# Antibody Fv variants against the ferric uptake regulation protein

Target, the bacterial ferric uptake regulation protein (residues unprefixed): MHQEKEQLSHPEIEKRLIDAGVQPTAQRIAICRYILCEADHPTADEIKKWADRYFPKMSLATVYNTLKTLVDAGIIQEFKFPHSDSAVYDCNTDVHYHFLDEKTGQLHDVEPESVNLSVKLREEFKINGVQVLLRGTKK

Starting Fv (heavy chain H: and light chain L:, each numbered sequentially): VH: QITLKESGPTLVKPTQTLTLTCTFSGFSDDTNGISGSWIRQPPGKALEWLALIAQRNRKNNNPSLKSRLTVTKDTSKNQVVLTMTNMDPVDTATYYCARLFPFNYSDYWGQGTLVTVSS VL: DIQMTQSPSSLSTSVGDRVTITCRASQGISSVLAWYQQKPGKAPKLLIYEISKLQSGVASRFSGSGSGTDFTFTISSLQPEDVATYFCQQGYSNVWTFGQGTKLEIK

Backbone model:
Amino acid sequence: MHQEKEQLSHPEIEKRLIDAGVQPTAQRIAICRYILCEADHPTADEIKKWADRYFPKMSLATVYNTLKTLVDAGIIQEFKFPHSDSAVYDCNTDVHYHFLDEKTGQLHDVEPESVNLSVKLREEFKINGVQVLLRGTKK
Amino acid sequence: QITLKESGPTLVKPTQTLTLTCTFSGFSDDTNGISGSWIRQPPGKALEWLALIAQRNRKNNNPSLKSRLTVTKDTSKNQVVLTMTNMDPVDTATYYCARLFPFNYSDYWGQGTLVTVSS
Amino acid sequence: DIQMTQSPSSLSTSVGDRVTITCRASQGISSVLAWYQQKPGKAPKLLIYEISKLQSGVASRFSGSGSGTDFTFTISSLQPEDVATYFCQQGYSNVWTFGQGTKLEIK
Repeated sequence: MHQEKEQLSHPEIEKRLIDAGVQPTAQRIAICRYILCEADHPTADEIKKWADRYFPKMSLATVYNTLKTLVDAGIIQEFKFPHSDSAVYDCNTDVHYHFLDEKTGQLHDVEPESVNLSVKLREEFKINGVQVLLRGTKK
Repeated sequence: QITLKESGPTLVKPTQTLTLTCTFSGFSDDTNGISGSWIRQPPGKALEWLALIAQRNRKNNNPSLKSRLTVTKDTSKNQVVLTMTNMDPVDTATYYCARLFPFNYSDYWGQGTLVTVSS
Repeated sequence: DIQMTQSPSSLSTSVGDRVTITCRASQGISSVLAWYQQKPGKAPKLLIYEISKLQSGVASRFSGSGSGTDFTFTISSLQPEDVATYFCQQGYSNVWTFGQGTKLEIK
């Protein structure tokens, strides 16, 4: 769920990339800005389709390399769900969960406070992350 | 082919509120979002950017006019709406709507509508 | 705000001539610069974005170059249909600004 916000400027995107140690090429700025400002849980194919209007020679491999760079830099998150062949990318880097509307295929953000999760594991396991995917239909 | 058309009053009295509507036609439904900018041009003068609204309702307003401007959109009607309060004769201009391309420019423009502000 | 200063403010020249218009930004704007054409009584038309990228459907006689604060728009061989006012625009900041325009006429 994205709240109504001011549009990020070119220098704001550029600064985020630089602060994260990422060289701010025109392609990286454009993809980053699309994910942060316009898209809602896009796949790499959806990002490529959007980018084709402006960067006709950009390959899907270049899109994936850019996404990897942005994920590694912590600017976006990557989610891969067991029921889908494609990863999605998310500008919300805070801890949160998802609801999949199975009628439309749309993902919605779910606040962790809305989900009670209890984990009972033997101490031999180190948990590095938790994902919760709720599945159903949105009324 | 995408086309844009401005609609609204052409004559406004000082202190009144101007509301202009931009209607997008020929829009592809595979994106579902519209994004627009508003630019005005006083007779014989330079273009002045007023505001934009992006696909997911992110907004920017020209800070020189910030308290006077509201930009909204209605995706179901393919419309972007500009509201400008407290009109003054210096606001007499041709008002254009345009599509964002992608974030920093405008590629498709409406024909413009001249708004005259006088007593 | 970032000021965009165009030169010259008007230009009169002959069909077939090379036309050069310059635009100077009051500070660096990276590559975020566009050129628009506005014919009398018409809305602006985007010709060039990102300094030098030609918009779809725009004739190849139009070109742009430059970097940093100094940018150039060129018509390699002026045609009668190119009579118009030309504007540069920066979209680098959240406050878009335009040059004052260059009115191009044919002798």

The structures and binding effects described here, however plausible, were computed and not measured.

## Round 1

H:N104W in CDR-H3 and L:Y92L in CDR-L3 were together computed to be strongly unfavorable against the start. H:N104 had hydrogen-bonded to R33, while L:Y92 had rested against H10 and P11 and hydrogen-bonded to E14. The variant could not be placed reliably on the target, so the loss of those polar contacts was only a possible cause. The start remained the working design.

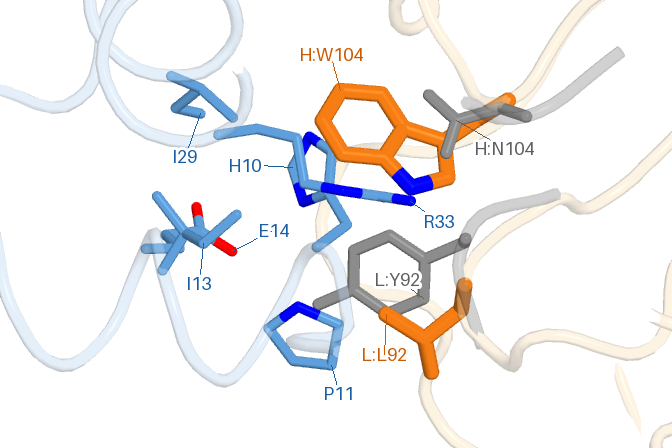
L:Y92L and H:N104W near H10, P11, E14 and R33, with old side chains gray, new ones orange and target residues blue. These views use one predicted model apiece and draw its polar contacts as dashes; a bond that most other predictions lack is treated as absent in the text.

## Round 2

The combination of H:F101L (CDR-H3), L:K53W (CDR-L2) and L:Y92Q was also computed to be highly unfavorable. It removed the rings that had met Y54 (H:F101) and H10 and P11 (L:Y92), and added bulk where L:K53 had only grazed Y54 and F55. No dependable model of the complex emerged to show which edit mattered.

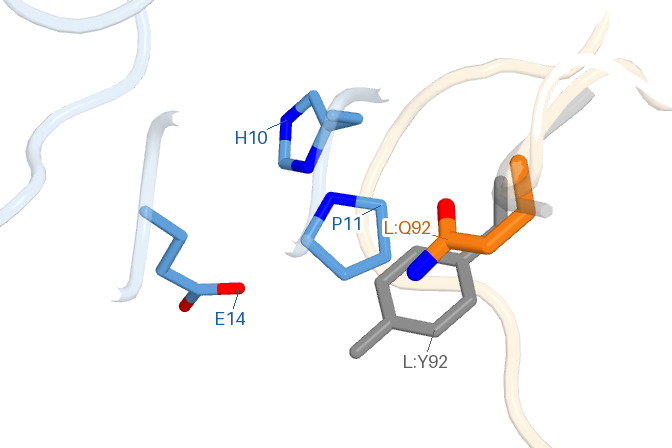
L:Y92Q beside target residues H10, P11 and E14.

## Round 3

H:T31L (CDR-H1), H:P102Y (CDR-H3) and L:Y49E (framework) were computed to be favorable, and all three entered the working design. Where H:P102 had touched only Y54, the tyrosine reached A30, Y54 and F55, plausibly covering more of this largely aromatic patch. H:L31 stayed peripheral, L:E49 made no lasting contact, and H:N60 gained a hydrogen bond to the Q7 backbone. No edit's share was isolated.

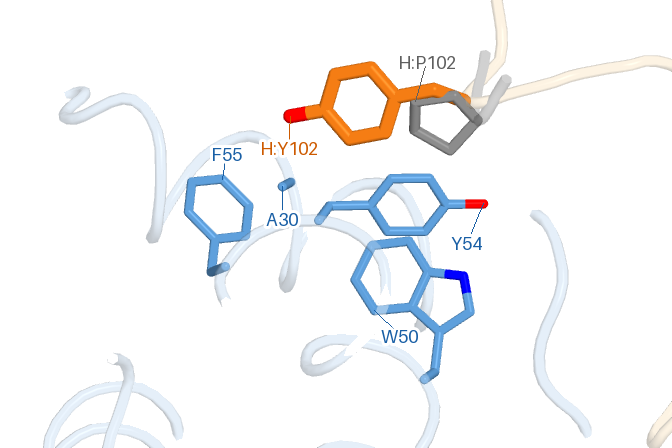
H:P102Y among target residues A30, W50, Y54 and F55.

## Round 4

Three CDR-H2 edits, H:A54H, H:Q55R and H:N60Y, gave a strongly unfavorable computed result. H:H54 reached C37 and H:R55 stayed against E38, but H:Y60 touched Q7 without the asparagine's hydrogen bond to its backbone. The unedited H:R58 also lost its hold on E6 and Q7, suggesting that the larger side chains crowded the loop.

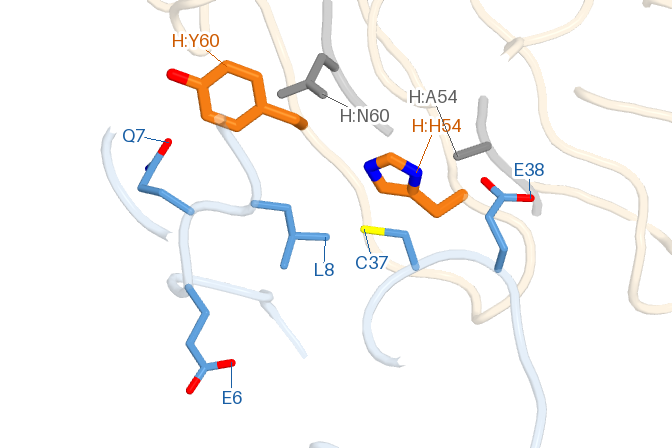
H:N60Y and H:A54H near target residues E6, Q7 and C37.

## Round 5

Shortening two CDR-H2 side chains, through H:Q55N and H:R58T, was computed to be unfavorable. H:N55 kept the contact with E38. H:R58 had spanned K5, E6, Q7 and C37 and hydrogen-bonded to the backbones of E6 and L36, whereas threonine merely touched E6 and Q7. Arginine's reach may have been worth more than relief from the positive charge of nearby K5.

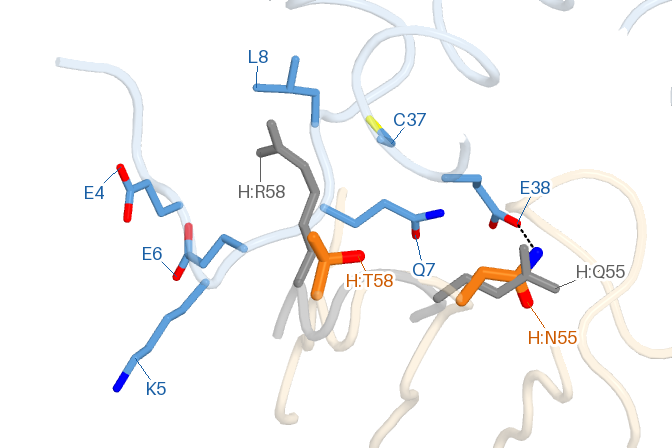
H:R58T and H:Q55N with target residues K5, E6, Q7, C37 and E38.

## Round 6

H:R99E and H:F103W in CDR-H3, made with L:Y92T, were computed to be very unfavorable. H:R99 had sat close to R53, so reversing its charge could in principle have eased repulsion. However, the other edits altered a ring set among R33, Y34, E38 and W50 and removed the one against H10 and P11. The new contacts were unknown, as the modelled placement was uncertain.

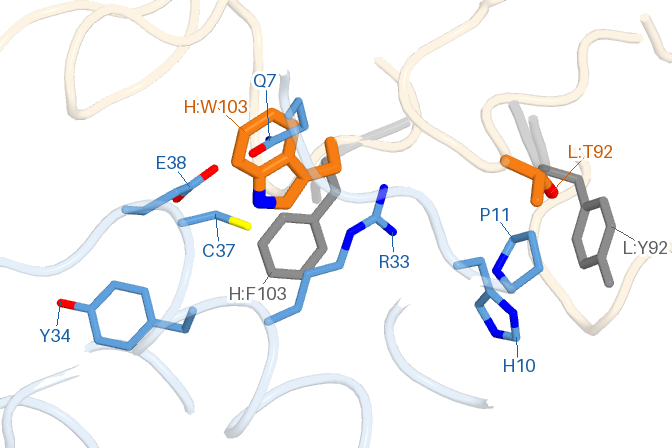
H:F103W and L:Y92T, laid onto the working design's pose, near H10, P11, R33, Y34 and E38.

## Round 7

For H:R58S with H:F101L, the computed effect was strongly unfavorable. Serine was probably too short to bridge E6 and L36 as arginine had, and leucine offered Y54 no aromatic face. Both explanations rested on the old contacts, since the variant had no trustworthy bound structure.

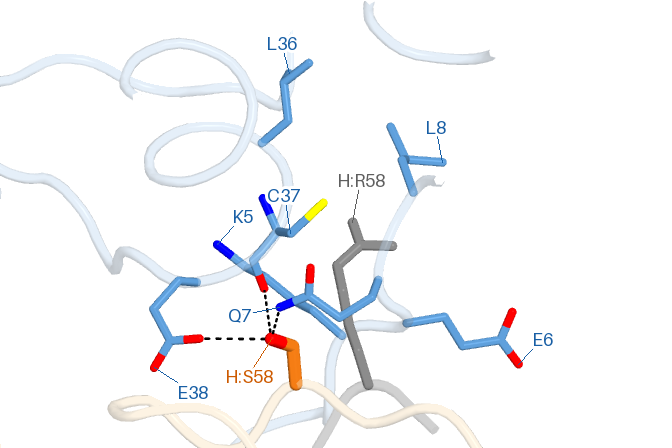
H:R58S near target residues E6, Q7, L36 and C37.

## Round 8

H:N32Y (CDR-H1), H:Y102V and L:Y92H were computed to be unfavorable as a set. H:Y32 only skimmed Y34, P42 and E46. H:V102 kept Y54 but gave up A30 and F55, and L:H92 kept P11 but not H10. A new ring at the rim apparently did not repay the thinner packing at two established sites.

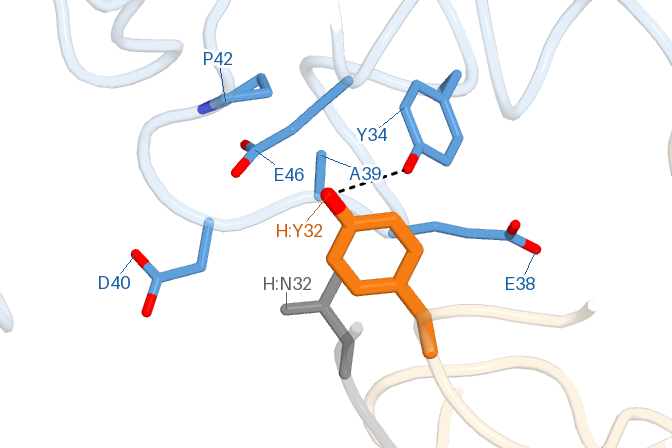
H:N32Y with target residues Y34, E38, P42 and E46.

## Round 9

H:K59Y (CDR-H2) and L:E49Y, which restored the starting tyrosine, were computed to be favorable and were carried forward. H:Y59 gave up a salt bridge with E4 but lay along E4, K5 and E6, its backbone pairing with Q7 as well as K5. L:Y49 met Y54, which the glutamate had not engaged.

Elsewhere, L:Y92 regained its hydrogen bond to E14 and L:N94 gained one to the L8 backbone, while H:N60 lost its bond to Q7. Packing by the new rings may have outweighed the losses.

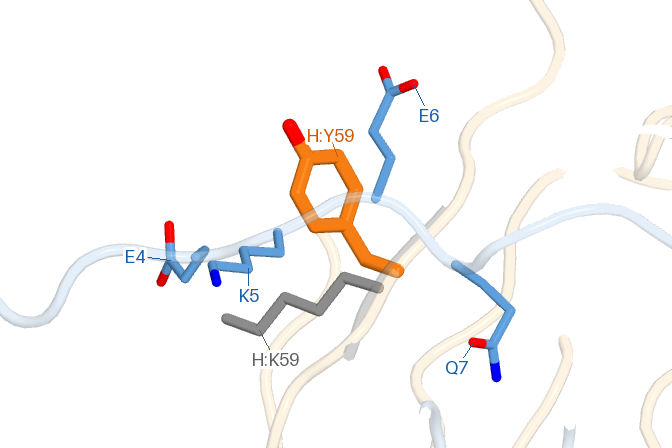
H:K59Y alongside target residues E4, K5, E6 and Q7.

## Round 10

Against the new working design, L:V32L (CDR-L1) with L:Y92L was computed to be highly unfavorable. L:L32 touched H10 just as valine had. L:L92 retained only P11, losing the packing and backbone pairing with H10 and the hydrogen bond to E14. This pointed to the tyrosine, whose ring and hydroxyl leucine could not replace.

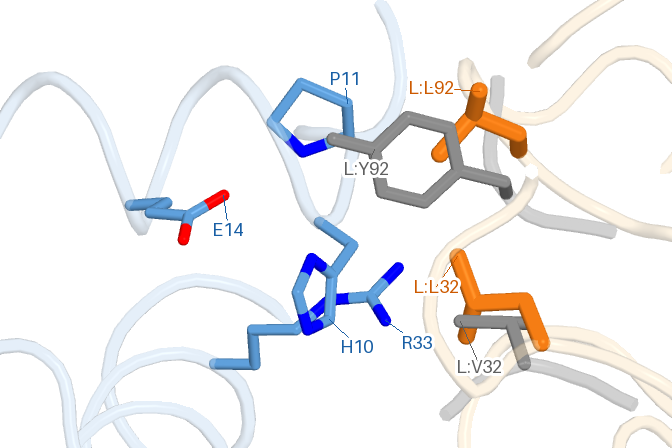
L:Y92L and L:V32L near target residues H10, P11 and E14.

## Round 11

A strongly unfavorable effect was computed for H:F103R with L:S30N (CDR-L1). L:S30 had only brushed H10 and E14, whereas H:F103 had nestled among R33, Y34, E38 and W50. Arginine might have paired with E38, but it also risked repulsion from R33 and removed a hydrophobic ring. No reliable pose was available to check this.

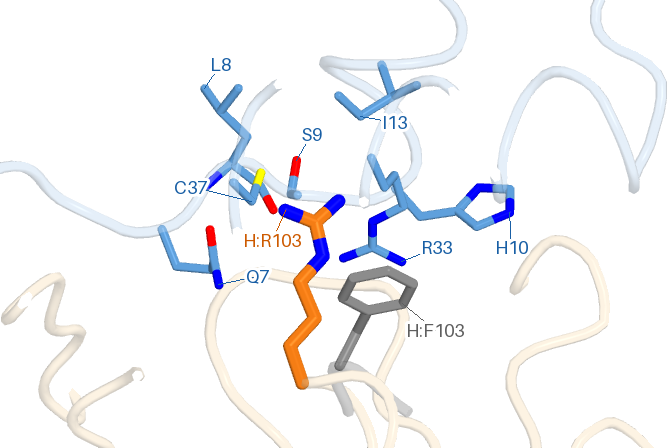
H:F103R, laid onto the working design's pose, near Q7, I13, R33 and C37.

## Round 12

H:R58S and L:S30N, now paired with each other, were computed to be very unfavorable. L:N30 gained contact with H10 and a hydrogen bond to E14. H:S58, however, touched only Q7, losing C37 and the bonds to the E6 and L36 backbones, and L:N94 lost its bond to L8. Those backbone anchors seemed to count for more than the gains.

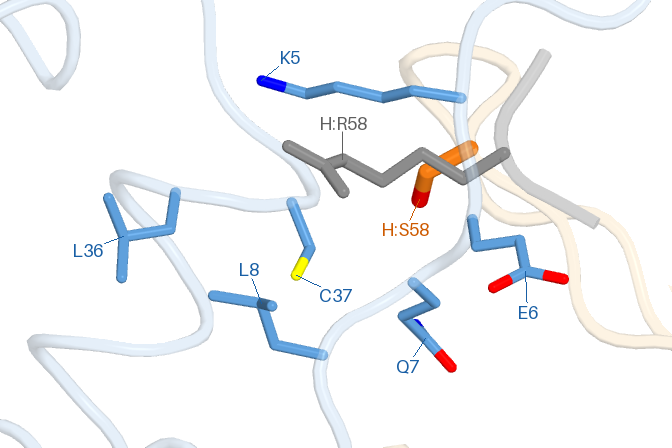
H:R58S with target residues K5, E6, Q7, L36 and C37.

## Round 13

Combining H:Q55Y with L:N94D (CDR-L3) was computed to be strongly unfavorable. H:Y55 still met E38, but L:D94 lost the hydrogen bonds to the Q7 and L8 backbones, perhaps because aspartate lacks asparagine's amide donor. The Fv also moved on the target, and H:R58 let go of E6 and Q7. Either edit could have caused the shift.

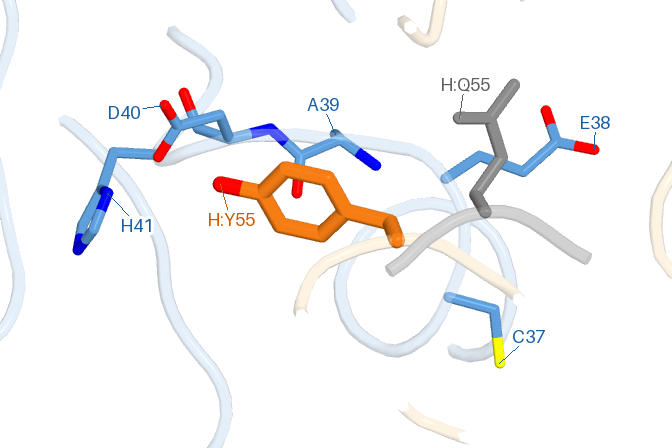
H:Q55Y beside target residues C37, E38, A39 and D40.

## Round 14

The adjacent CDR-L3 edits L:Y92H and L:S93L were computed to be unfavorable by a wide margin. L:S93 had made only slight contact with S9, while L:Y92 had engaged H10, P11 and E14. The variant's placement was unresolved, although round 8 suggested that histidine covered this site less fully than tyrosine.

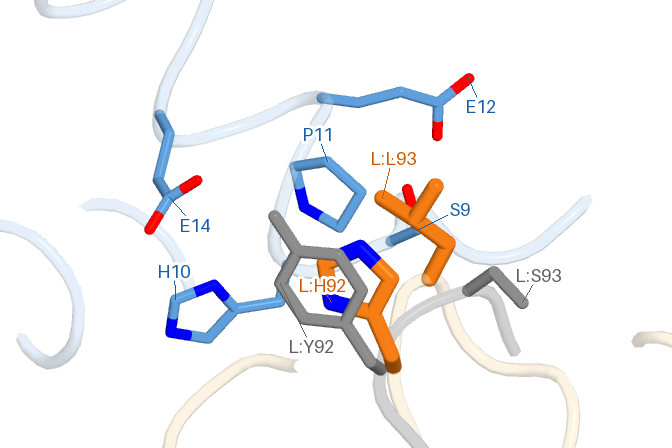
L:Y92H and L:S93L, laid onto the working design's pose, near S9, H10, P11 and E14.

## Round 15

H:F101W with L:K53L was computed to be favorable, and both joined the working design. The larger ring of H:W101 kept Y54 and added R53. L:L53 traded a hydrogen bond to the Y54 backbone for hydrophobic contact with F55, and L:Y49 now bonded to that backbone. L:S30 settled against H10, though H:F103 lost Y34. Fuller coverage of R53 to F55 was a likely reason, with the credit undivided.

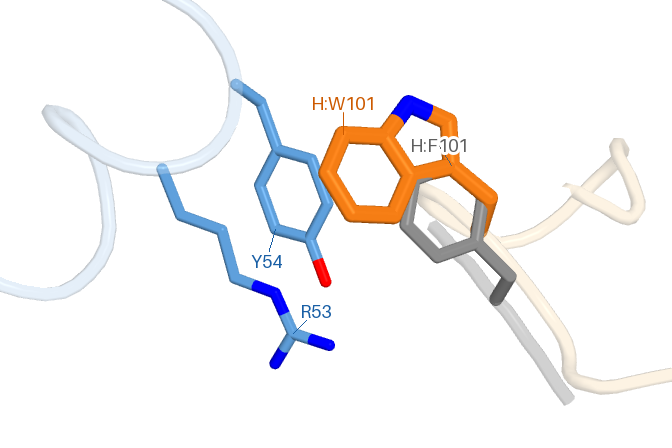
H:F101W next to target residues R53 and Y54.

## Round 16

In CDR-H3, H:Y102F and H:F103E had a highly unfavorable computed effect. H:F102 preserved the tyrosine's contacts with A30, W50, Y54 and F55. H:E103 formed a salt bridge with R33, but lost W50 and placed its negative charge near E38. As with arginine in round 11, a charge seemed ill suited to a site bordered by both signs.

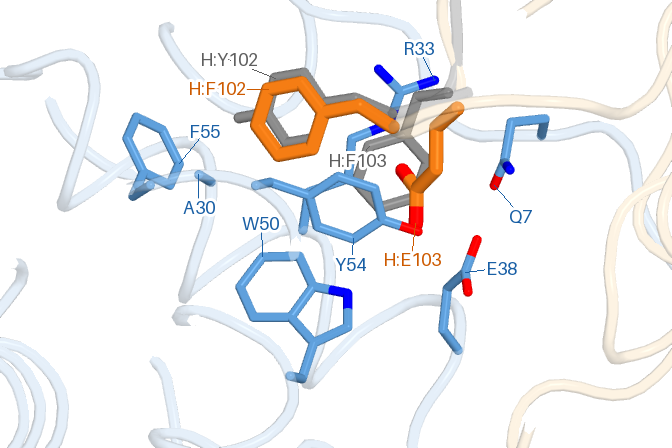
H:F103E and H:Y102F among target residues R33, E38, W50, Y54 and F55.

## Round 17

H:N57K (CDR-H2) and H:Y102L were computed to be roughly neutral, and the working design was left unchanged. H:K57 remained at the fringe, near E4 and K5. H:L102 lost A30 but held W50, Y54 and F55, while H:F103 regained Y34. A sizeable aliphatic side chain thus appeared able to stand in for the ring.

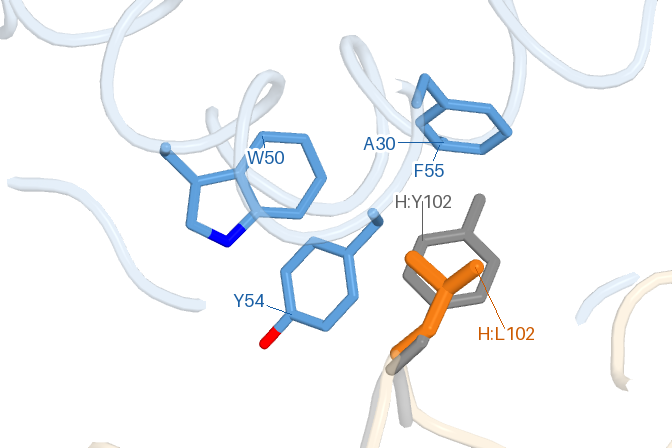
H:Y102L with target residues A30, W50, Y54 and F55.

## The final design and what the target wants

The best design was that of round 15, computed to be far more favorable than the start. It differed by H:T31L, H:K59Y, H:F101W, H:P102Y and L:K53L.

Final Fv: VH: QITLKESGPTLVKPTQTLTLTCTFSGFSDDLNGISGSWIRQPPGKALEWLALIAQRNRYNNNPSLKSRLTVTKDTSKNQVVLTMTNMDPVDTATYYCARLWYFNYSDYWGQGTLVTVSS VL: DIQMTQSPSSLSTSVGDRVTITCRASQGISSVLAWYQQKPGKAPKLLIYEISLLQSGVASRFSGSGSGTDFTFTISSLQPEDVATYFCQQGYSNVWTFGQGTKLEIK

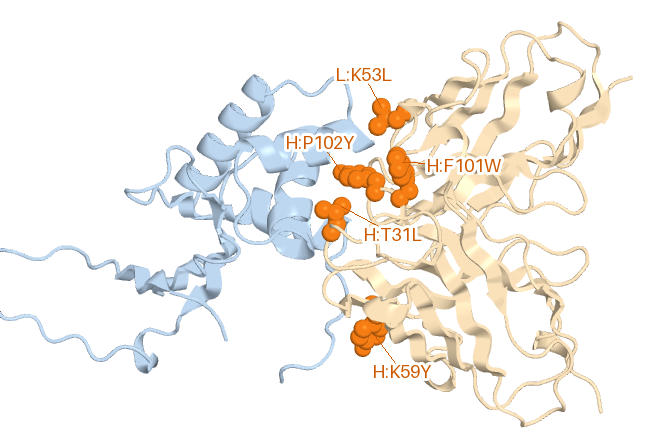
The final complex, with the target pale blue, the binder pale orange and side chains that differ from the start as orange spheres.

Because edits always came in groups, the preferences at single positions were inferred. Around the target's W50, R53, Y54 and F55, the predictions favored broad hydrophobic coverage from H:W101, L:Y49, L:L53 and a tyrosine or perhaps leucine at H:102. Between R33 and E38, they favored the uncharged ring of H:F103. Along E4 to L8, they favored hydrogen bonds to the target backbone from the long H:R58, the amide of L:N94 and the main chain of the aromatic H:Y59. At H10, P11 and E14, they favored the ring and hydroxyl of L:Y92.

The predictions argued against variants that replaced L:Y92, shortened H:R58, put a charge or tryptophan at H:103, made L:94 acidic or enlarged several CDR-H2 side chains at once. An added salt bridge or peripheral hydrogen bond did not rescue a design that gave up one of these anchors.